Student: How does a binder grip a site that mixes positively charged side chains, exposed loop backbone and hydrophobic patches? The target is a cytochrome c domain-containing protein from a Gammaproteobacteria bacterium.

Target sequence: MTVGRTLYEEGDLTSDIPSCKSCHGMPDTKTVSSLTPKLHGLNIDVVVSQLKRYKNGIRNNDEDGVMRAIAEKLSEEQIKSLSQYIWMLGAE

Starting minibinder: SRRRRREARRLIRYVVRKYADGKINISNALDDLLMITPNALREFPEYRPSDANKRRALEIMREADRILRRLSDVDEAARRIVDLIFN

Here is the predicted structure of the unmutated complex.
């Protein structure tokens, strides 16, 4: 099981990283709200870039700062592994 | 699907409205629109990640940038962006 799969499906309680699935869902489920995008199948480089833009504060229109706070906790290696898993979810 | 397309339209209109009202800047509006673009691309047969998919998404964002910078009517701009993403 990859780091990205574990982070997406379970999160990381020791680092206070909630699962991505709890808000963004799985391919066959709904997101937590209409303003929360489905992620499955997104281009790997797009996911990496957008998470890095949250992490660096350039993308800052998440009203409660939820995505910025999550991205701040992710390493670049974790971002890459998540992006690969997110892309692979679109294959299913 | 028609449901995903309708949901994408609602989200696009919401983003354009926020930009028109000055609540987000152009860069963040484009960030939001980019997240919608992959849903349209998923209607094609699956294939390996490629620079072509990334280039297509970026080309769509360049056109969306032009539409937003010339914004005069929120509904018209949103419709044009929907057509851009889903054509």
């Amino acid at each position: 099981m990859t780091v990205g799969r574990t982070l997406y499906e379970e999160g990381d309680l020791t680092s206070d990283i909630p699962s991505c699935k709890s808000c963004h869902g799985m391919p066959d489920t709904k997101t937590v709200s209409s303003l929360t995008p489905k992620l499955h199948g997104l281009n790997i480089d797009v996911v990496v870039s957008q998470l890095k833009r949250y992490k660096n504060g350039i993308r800052n229109n998440d009203e409660d700062g939820v995505m910025r706070a999550i991205a701040e906790k992710l390493s670049e290696e974790q971002i890459k592994s998540l992006s690969q898993y997110i892309w692979m979810l679109g294959a299913e | 699907s028609r449901r995903r397309r309708r949901e994408a339209r609602r989200l696009i209109r919401y983003v354009v409205r926020k930009y028109a009202d000055g609540k987000i800047n152009i860069s963040n509006a484009l960030d939001d629109l980019l997240m919608i673009t992959p849903n349209a691309l998923r209607e094609f047969p699956e294939y390996r990640p490629s620079d072509a998919n990334k280039r297509r998404a970026l080309e769509i964002m360049r056109e969306a940038d032009r539409i937003l910078r010339r914004l005069s009517d929120v509904d018209e701009a949103a419709r044009r962006i929907v057509d851009l993403i889903f054509n």

Tutor: It has to match both chemistry and shape. Every structure and outcome here reflects a computed view of the interface, not a laboratory measurement.

Student: What happens with binder Lys54 to Ala, in helix 3?

Tutor: It is predicted to be tolerated. A salt bridge to target Asp45 gives way to packing against target Asn43, apparently an even trade. The starting design remains the running best.

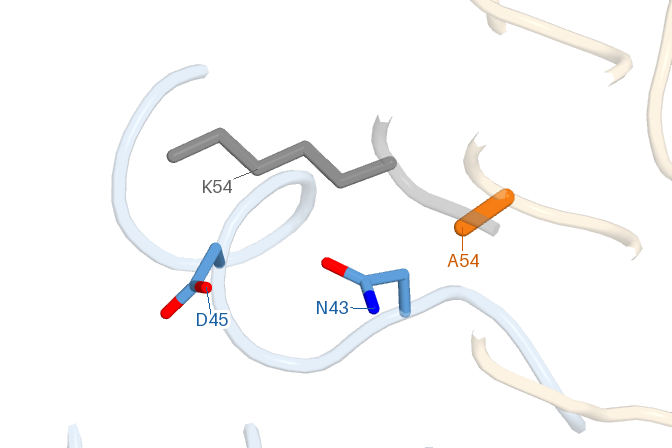
Lys54 to Ala near target Asn43 and Asp45, with the old side chain gray, the new one orange and target residues blue. Throughout, dashed lines are the polar contacts of just the one model drawn; the description keeps to bonds found in a majority of the models.

Student: And Asn39 to Glu, in helix 2?

Tutor: Predicted binding is about the same, so it is not kept. Despite its complementary charge, glutamate only grazes target Lys38, as asparagine does.

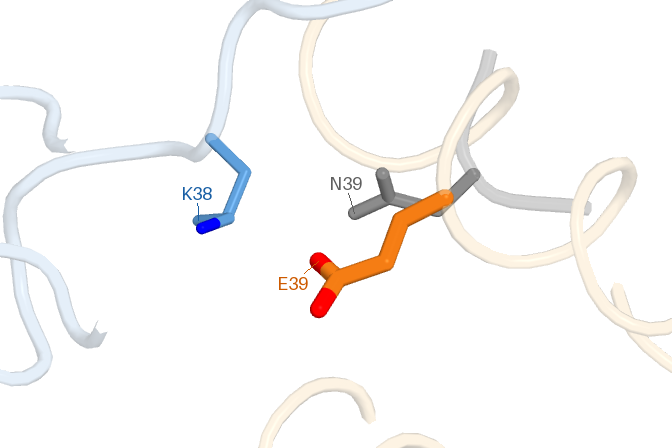
Asn39 to Glu near target Lys38.

Student: What about Asp31 to Glu in helix 2, with Tyr47 to Asn in a loop?

Tutor: The pair is predicted to be severely damaging. Asp31 hydrogen-bonds to target Gln50 and forms a salt bridge with target Arg53, while Tyr47 has no consistent partner. The variant cannot be placed reliably, so its contacts are unknown.

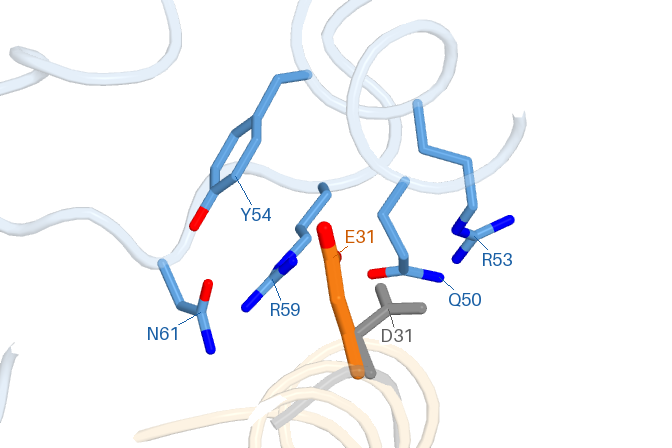
Asp31 to Glu, overlaid on the earlier pose, near target Gln50, Arg53 and Arg59.

Student: Suppose Lys54 to Ala comes with Leu58 to Tyr, also in helix 3?

Tutor: Predicted binding is stronger, and both enter the running best. Ala54 again meets target Asn43, while Tyr58 reaches target Val46, which Leu58 does not. Since Ala54 alone makes little difference, the gain probably comes from the ring covering that hydrophobic side chain.

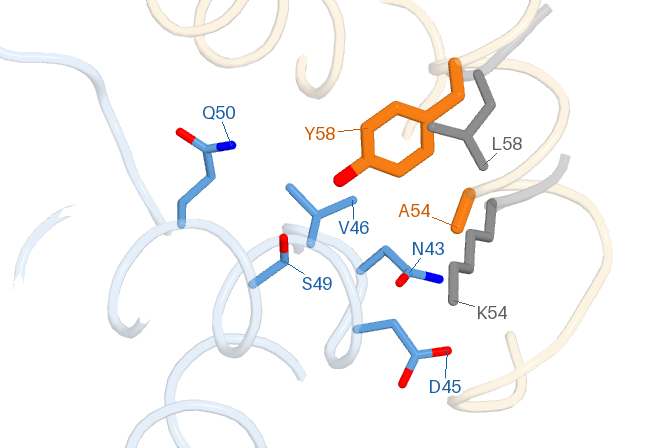
Lys54 to Ala and Leu58 to Tyr near target Asn43, Asp45 and Val46.

Student: How do Pro38 to Leu and Asn39 to Glu fare in helix 2?

Tutor: They are computed to be favorable, and both carry forward. Leu38 keeps proline's contact with target Leu42 and adds target Val46, while Glu39 now rests against target Lys38. Leucine also suits a helix better. It may be the main contributor, given Glu39's earlier neutrality, but it is not tested alone.

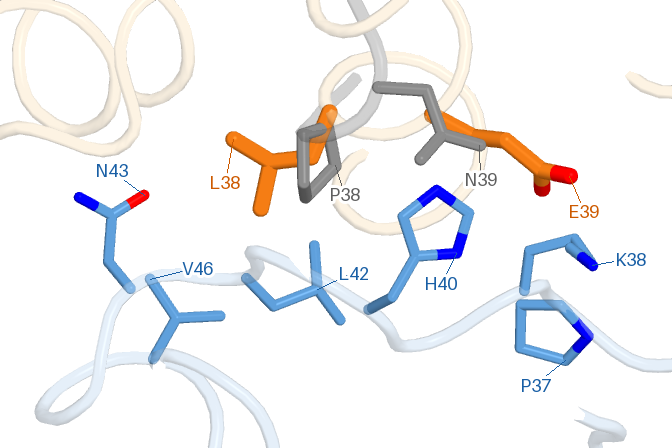
Pro38 to Leu and Asn39 to Glu near target Lys38, Leu42 and Val46.

Student: What does Leu34 to Phe do in that helix?

Tutor: It is predicted to impair binding sharply. Leucine only brushes target Val46 and Gln50, whereas phenylalanine packs against that valine. The added contact does not explain the loss, though the ring may be too bulky here.

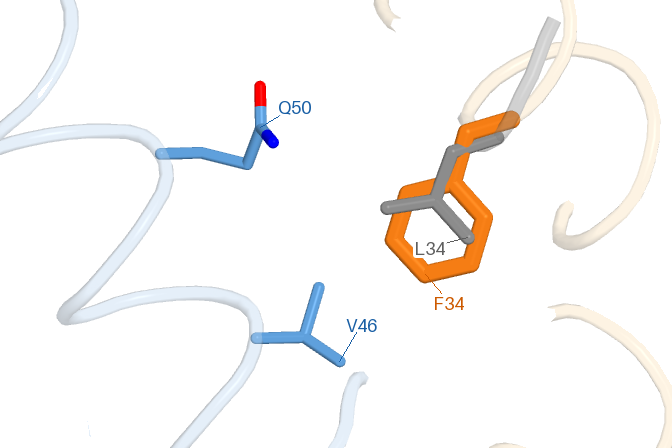
Leu34 to Phe near target Val46 and Gln50.

Student: And Leu11 to Thr in helix 1, with Asp32 to Glu in helix 2?

Tutor: Predicted binding is far weaker, with no dependable placement. Leu11 lightly touches target Ser34 and Leu35, while Asp32 pairs with target Arg59 and hydrogen-bonds to target Asn61. A longer acid could upset that geometry, but either mutation may be responsible.

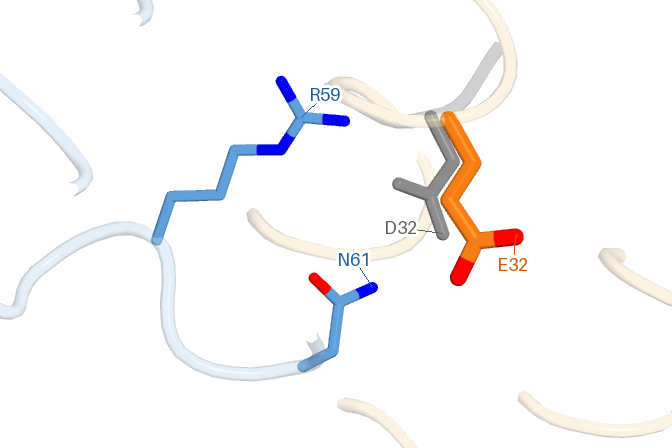
Asp32 to Glu, overlaid on the earlier pose, near target Arg59 and Asn61.

Student: What of Asn28 to Glu in helix 2, with Ala54 to Leu?

Tutor: That is computed to be highly unfavorable. Asn28 lies against target Asn61, and Ala54 against target Asn43. Either larger replacement might fit poorly, but the pose is too uncertain to tell.

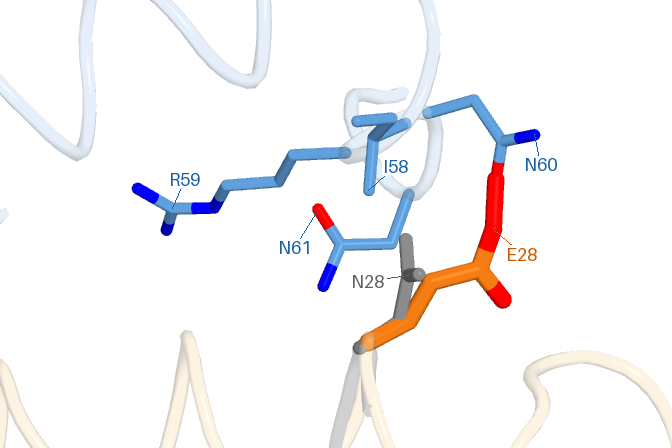
Asn28 to Glu near target Ile58, Arg59, Asn60 and Asn61.

Student: How about Met35 to Asn in helix 2, with Tyr58 to Lys?

Tutor: This trial is predicted to be very damaging. Methionine packs against target Gln50, which asparagine hardly reaches, and lysine loses tyrosine's contact with target Val46. Reduced nonpolar packing at either position could account for it.

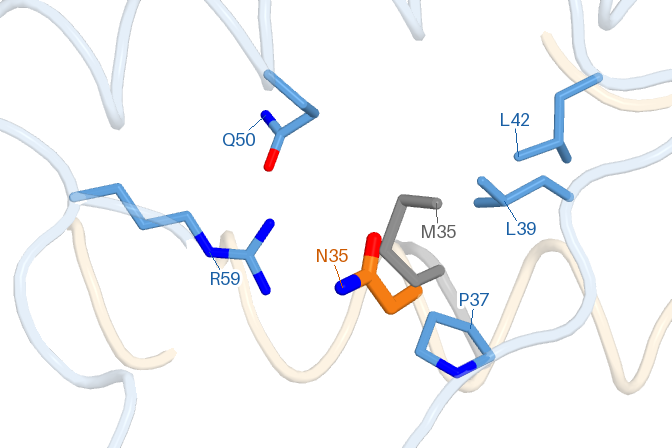
Met35 to Asn near target Pro37, Gln50 and Arg59.

Student: What if Asp31 to Glu accompanies Pro49 to Leu, in a loop?

Tutor: Predicted binding is much weaker. Glu31 keeps the salt bridge to target Arg53 but loses the hydrogen bond to target Gln50. Leu49 gives up proline's contacts with target Gly41 and Trp87, so both mutations are suspects.

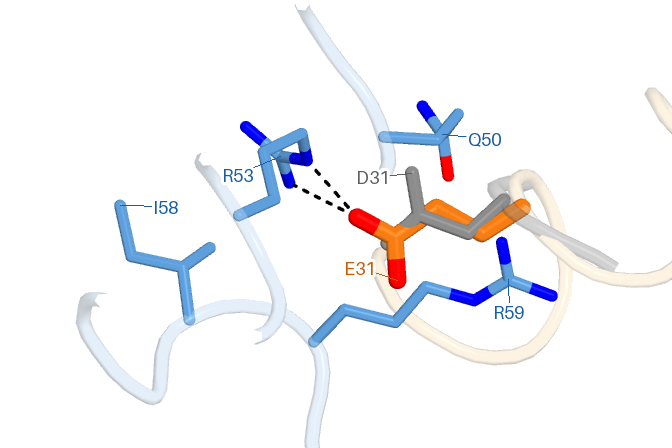
Asp31 to Glu near target Gln50, Arg53 and Arg59.

Student: And Arg42 to Ile, in helix 2?

Tutor: It is predicted to be advantageous and joins the running best. Arginine hydrogen-bonds to target Lys38 and His40, whereas isoleucine only skims that histidine. Meanwhile, binder Ser50 gains packing with target Asn43 and a hydrogen bond to target Trp87. Removing a long, positive side chain beside a lysine may let the binder settle better.

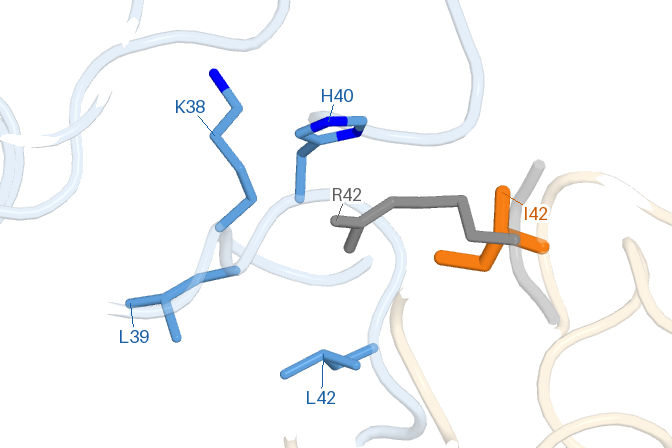
Arg42 to Ile near target Lys38, His40 and Leu42.

Student: What follows from Arg10 to Gln in helix 1, with Met35 to Trp?

Tutor: They are predicted to impair binding greatly. Position 10 has no steady partner either way. Tryptophan keeps methionine's contact with target Pro37 and adds target Leu39, Leu42, Gln50 and Arg59. Crowding is possible, but the contacts give no clear cause.

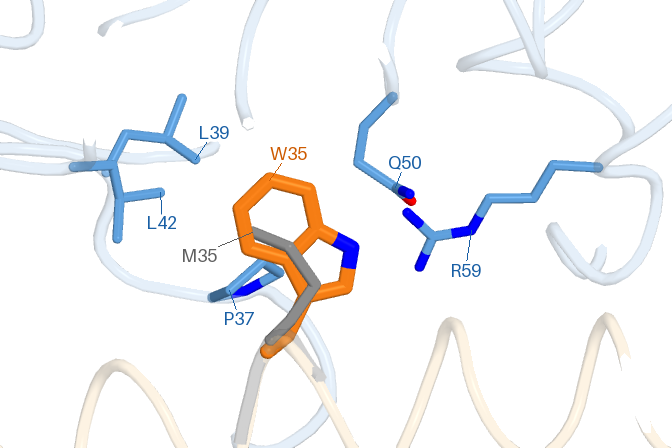
Met35 to Trp near target Pro37, Leu39, Leu42, Gln50 and Arg59.

Student: How does Leu34 to His fare?

Tutor: It is computed to be strongly unfavorable. Histidine sits more firmly on target Val46 than leucine does, while binder Asn28 loses its hydrogen bonds to the target backbone. Together with phenylalanine, this suggests that rings fit position 34 poorly.

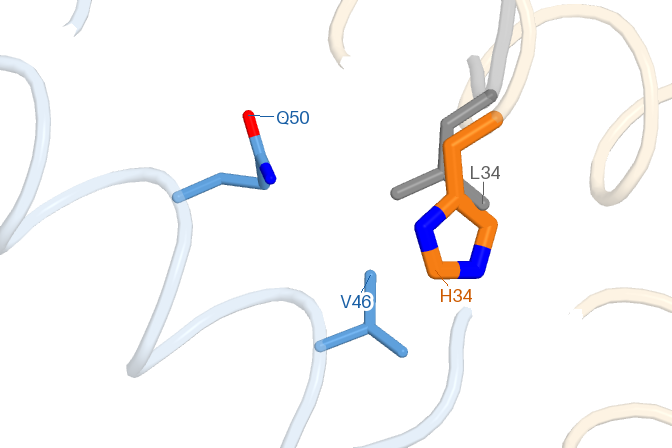
Leu34 to His near target Val46 and Gln50.

Student: And Asp31 to Glu with Glu39 to Met?

Tutor: Predicted binding is far weaker, and no reliable pose emerges. Asp31's polar contacts and Glu39's packing against target Lys38 are both at stake. Every trial containing Glu31 fares badly, suggesting that side-chain length matters, although none isolates it.

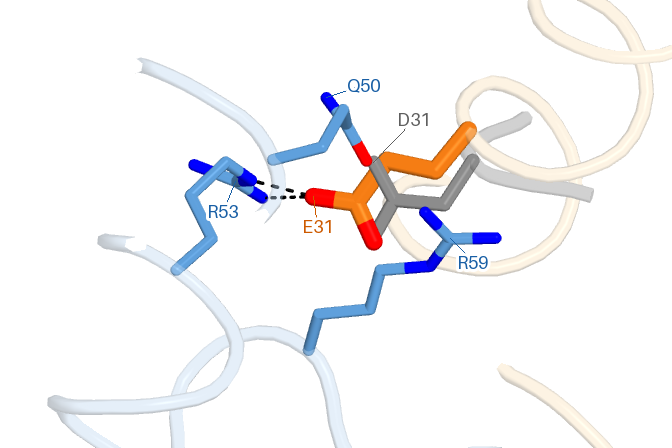
Asp31 to Glu near target Gln50, Arg53 and Arg59.

Student: What about Leu38 to Gln, with Ser50 to Val in helix 3?

Tutor: They are predicted to be severely damaging. Glutamine keeps leucine's contact with target Leu42 and adds target Val46, but brings a polar amide to hydrophobic surface. Valine packs against target Asn43 and Trp87, yet lacks serine's hydroxyl and loses the hydrogen bond to that tryptophan. Either change could be costly.

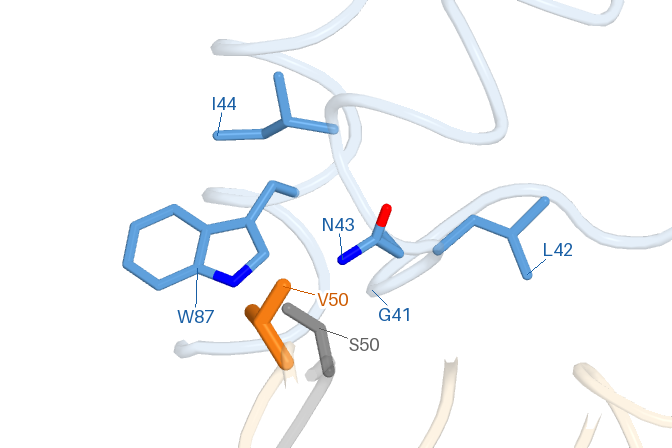
Ser50 to Val near target Asn43 and Trp87.

Student: What does Arg79 to Glu do, in helix 4?

Tutor: Predicted binding is weaker. Neither residue contacts the target consistently, so the contacts do not explain the cost of this charge reversal.

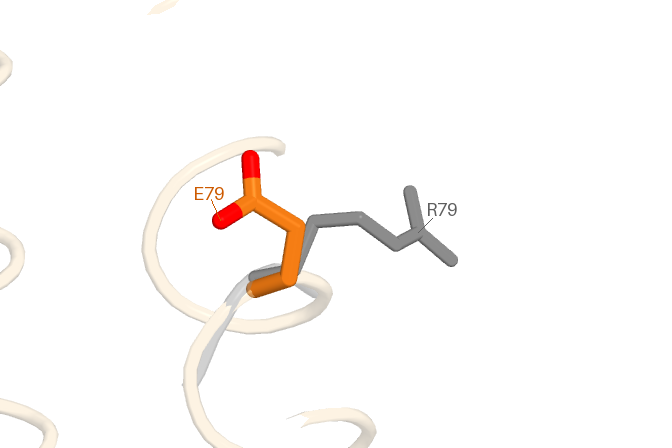
Arg79 to Glu, with no target residue close enough to draw.

Student: And Tyr58 to Lys with Arg70 to Ser, both in helix 3?

Tutor: They are computed to be highly unfavorable. Position 70 has no steady target contact before or after. Lys58 again loses target Val46, and binder Ser50 loses its hydrogen bond to target Trp87. Removing the tyrosine is the likelier cause, though it is not isolated.

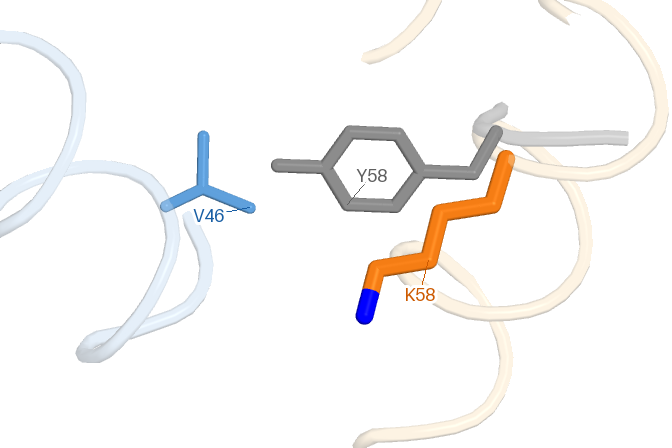
Tyr58 to Lys near target Val46.

Student: Which design is best overall?

Tutor: The one combining Pro38 to Leu, Asn39 to Glu, Arg42 to Ile, Lys54 to Ala and Leu58 to Tyr. Its predicted binding is far stronger than the starting design's, and its interface is modelled with confidence.

Final sequence: SRRRRREARRLIRYVVRKYADGKINISNALDDLLMITLEALIEFPEYRPSDANARRAYEIMREADRILRRLSDVDEAARRIVDLIFN

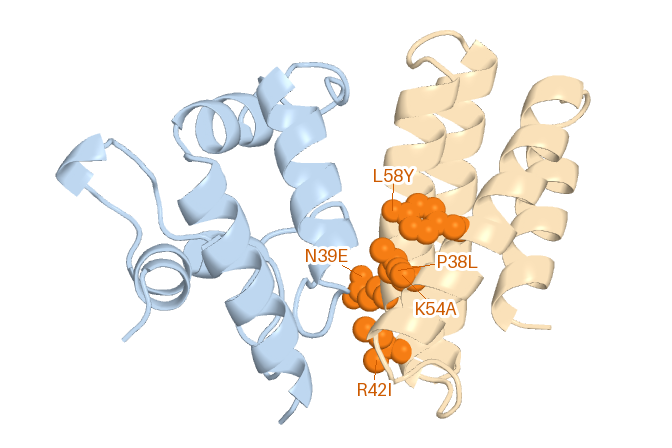
The final complex, with the target pale blue, the binder pale orange and side chains that differ from the start as orange spheres.

Student: So what does this target want from a binder?

Tutor: The predictions favor short polar side chains along helix 2. Binder Ser27 and Asp31 engage target Arg53, with Asp31 also bonding to target Gln50. Binder Asp32 pairs with target Arg59, and binder Asn28 bonds to the backbone of target Ile58, Asn60 and Asn61.

Beside that network, they favor nonpolar packing, with binder Tyr14, Met35, Leu38 and Tyr58 on target Leu35, Pro37, Leu42 and Val46, respectively. Binder Glu39 lies against target Lys38, and the binder's small Ser50 and Ala54 meet target Asn43, the serine also bonding to target Trp87. At binder position 42, isoleucine is preferred to arginine.

The predictions disfavor rings at binder position 34 and glutamate at 79. Less certainly, because those mutations come in pairs, they argue against lengthening the acids at 31 and 32, replacing Met35, or putting lysine at 58. Extra contact alone does not ensure stronger predicted binding.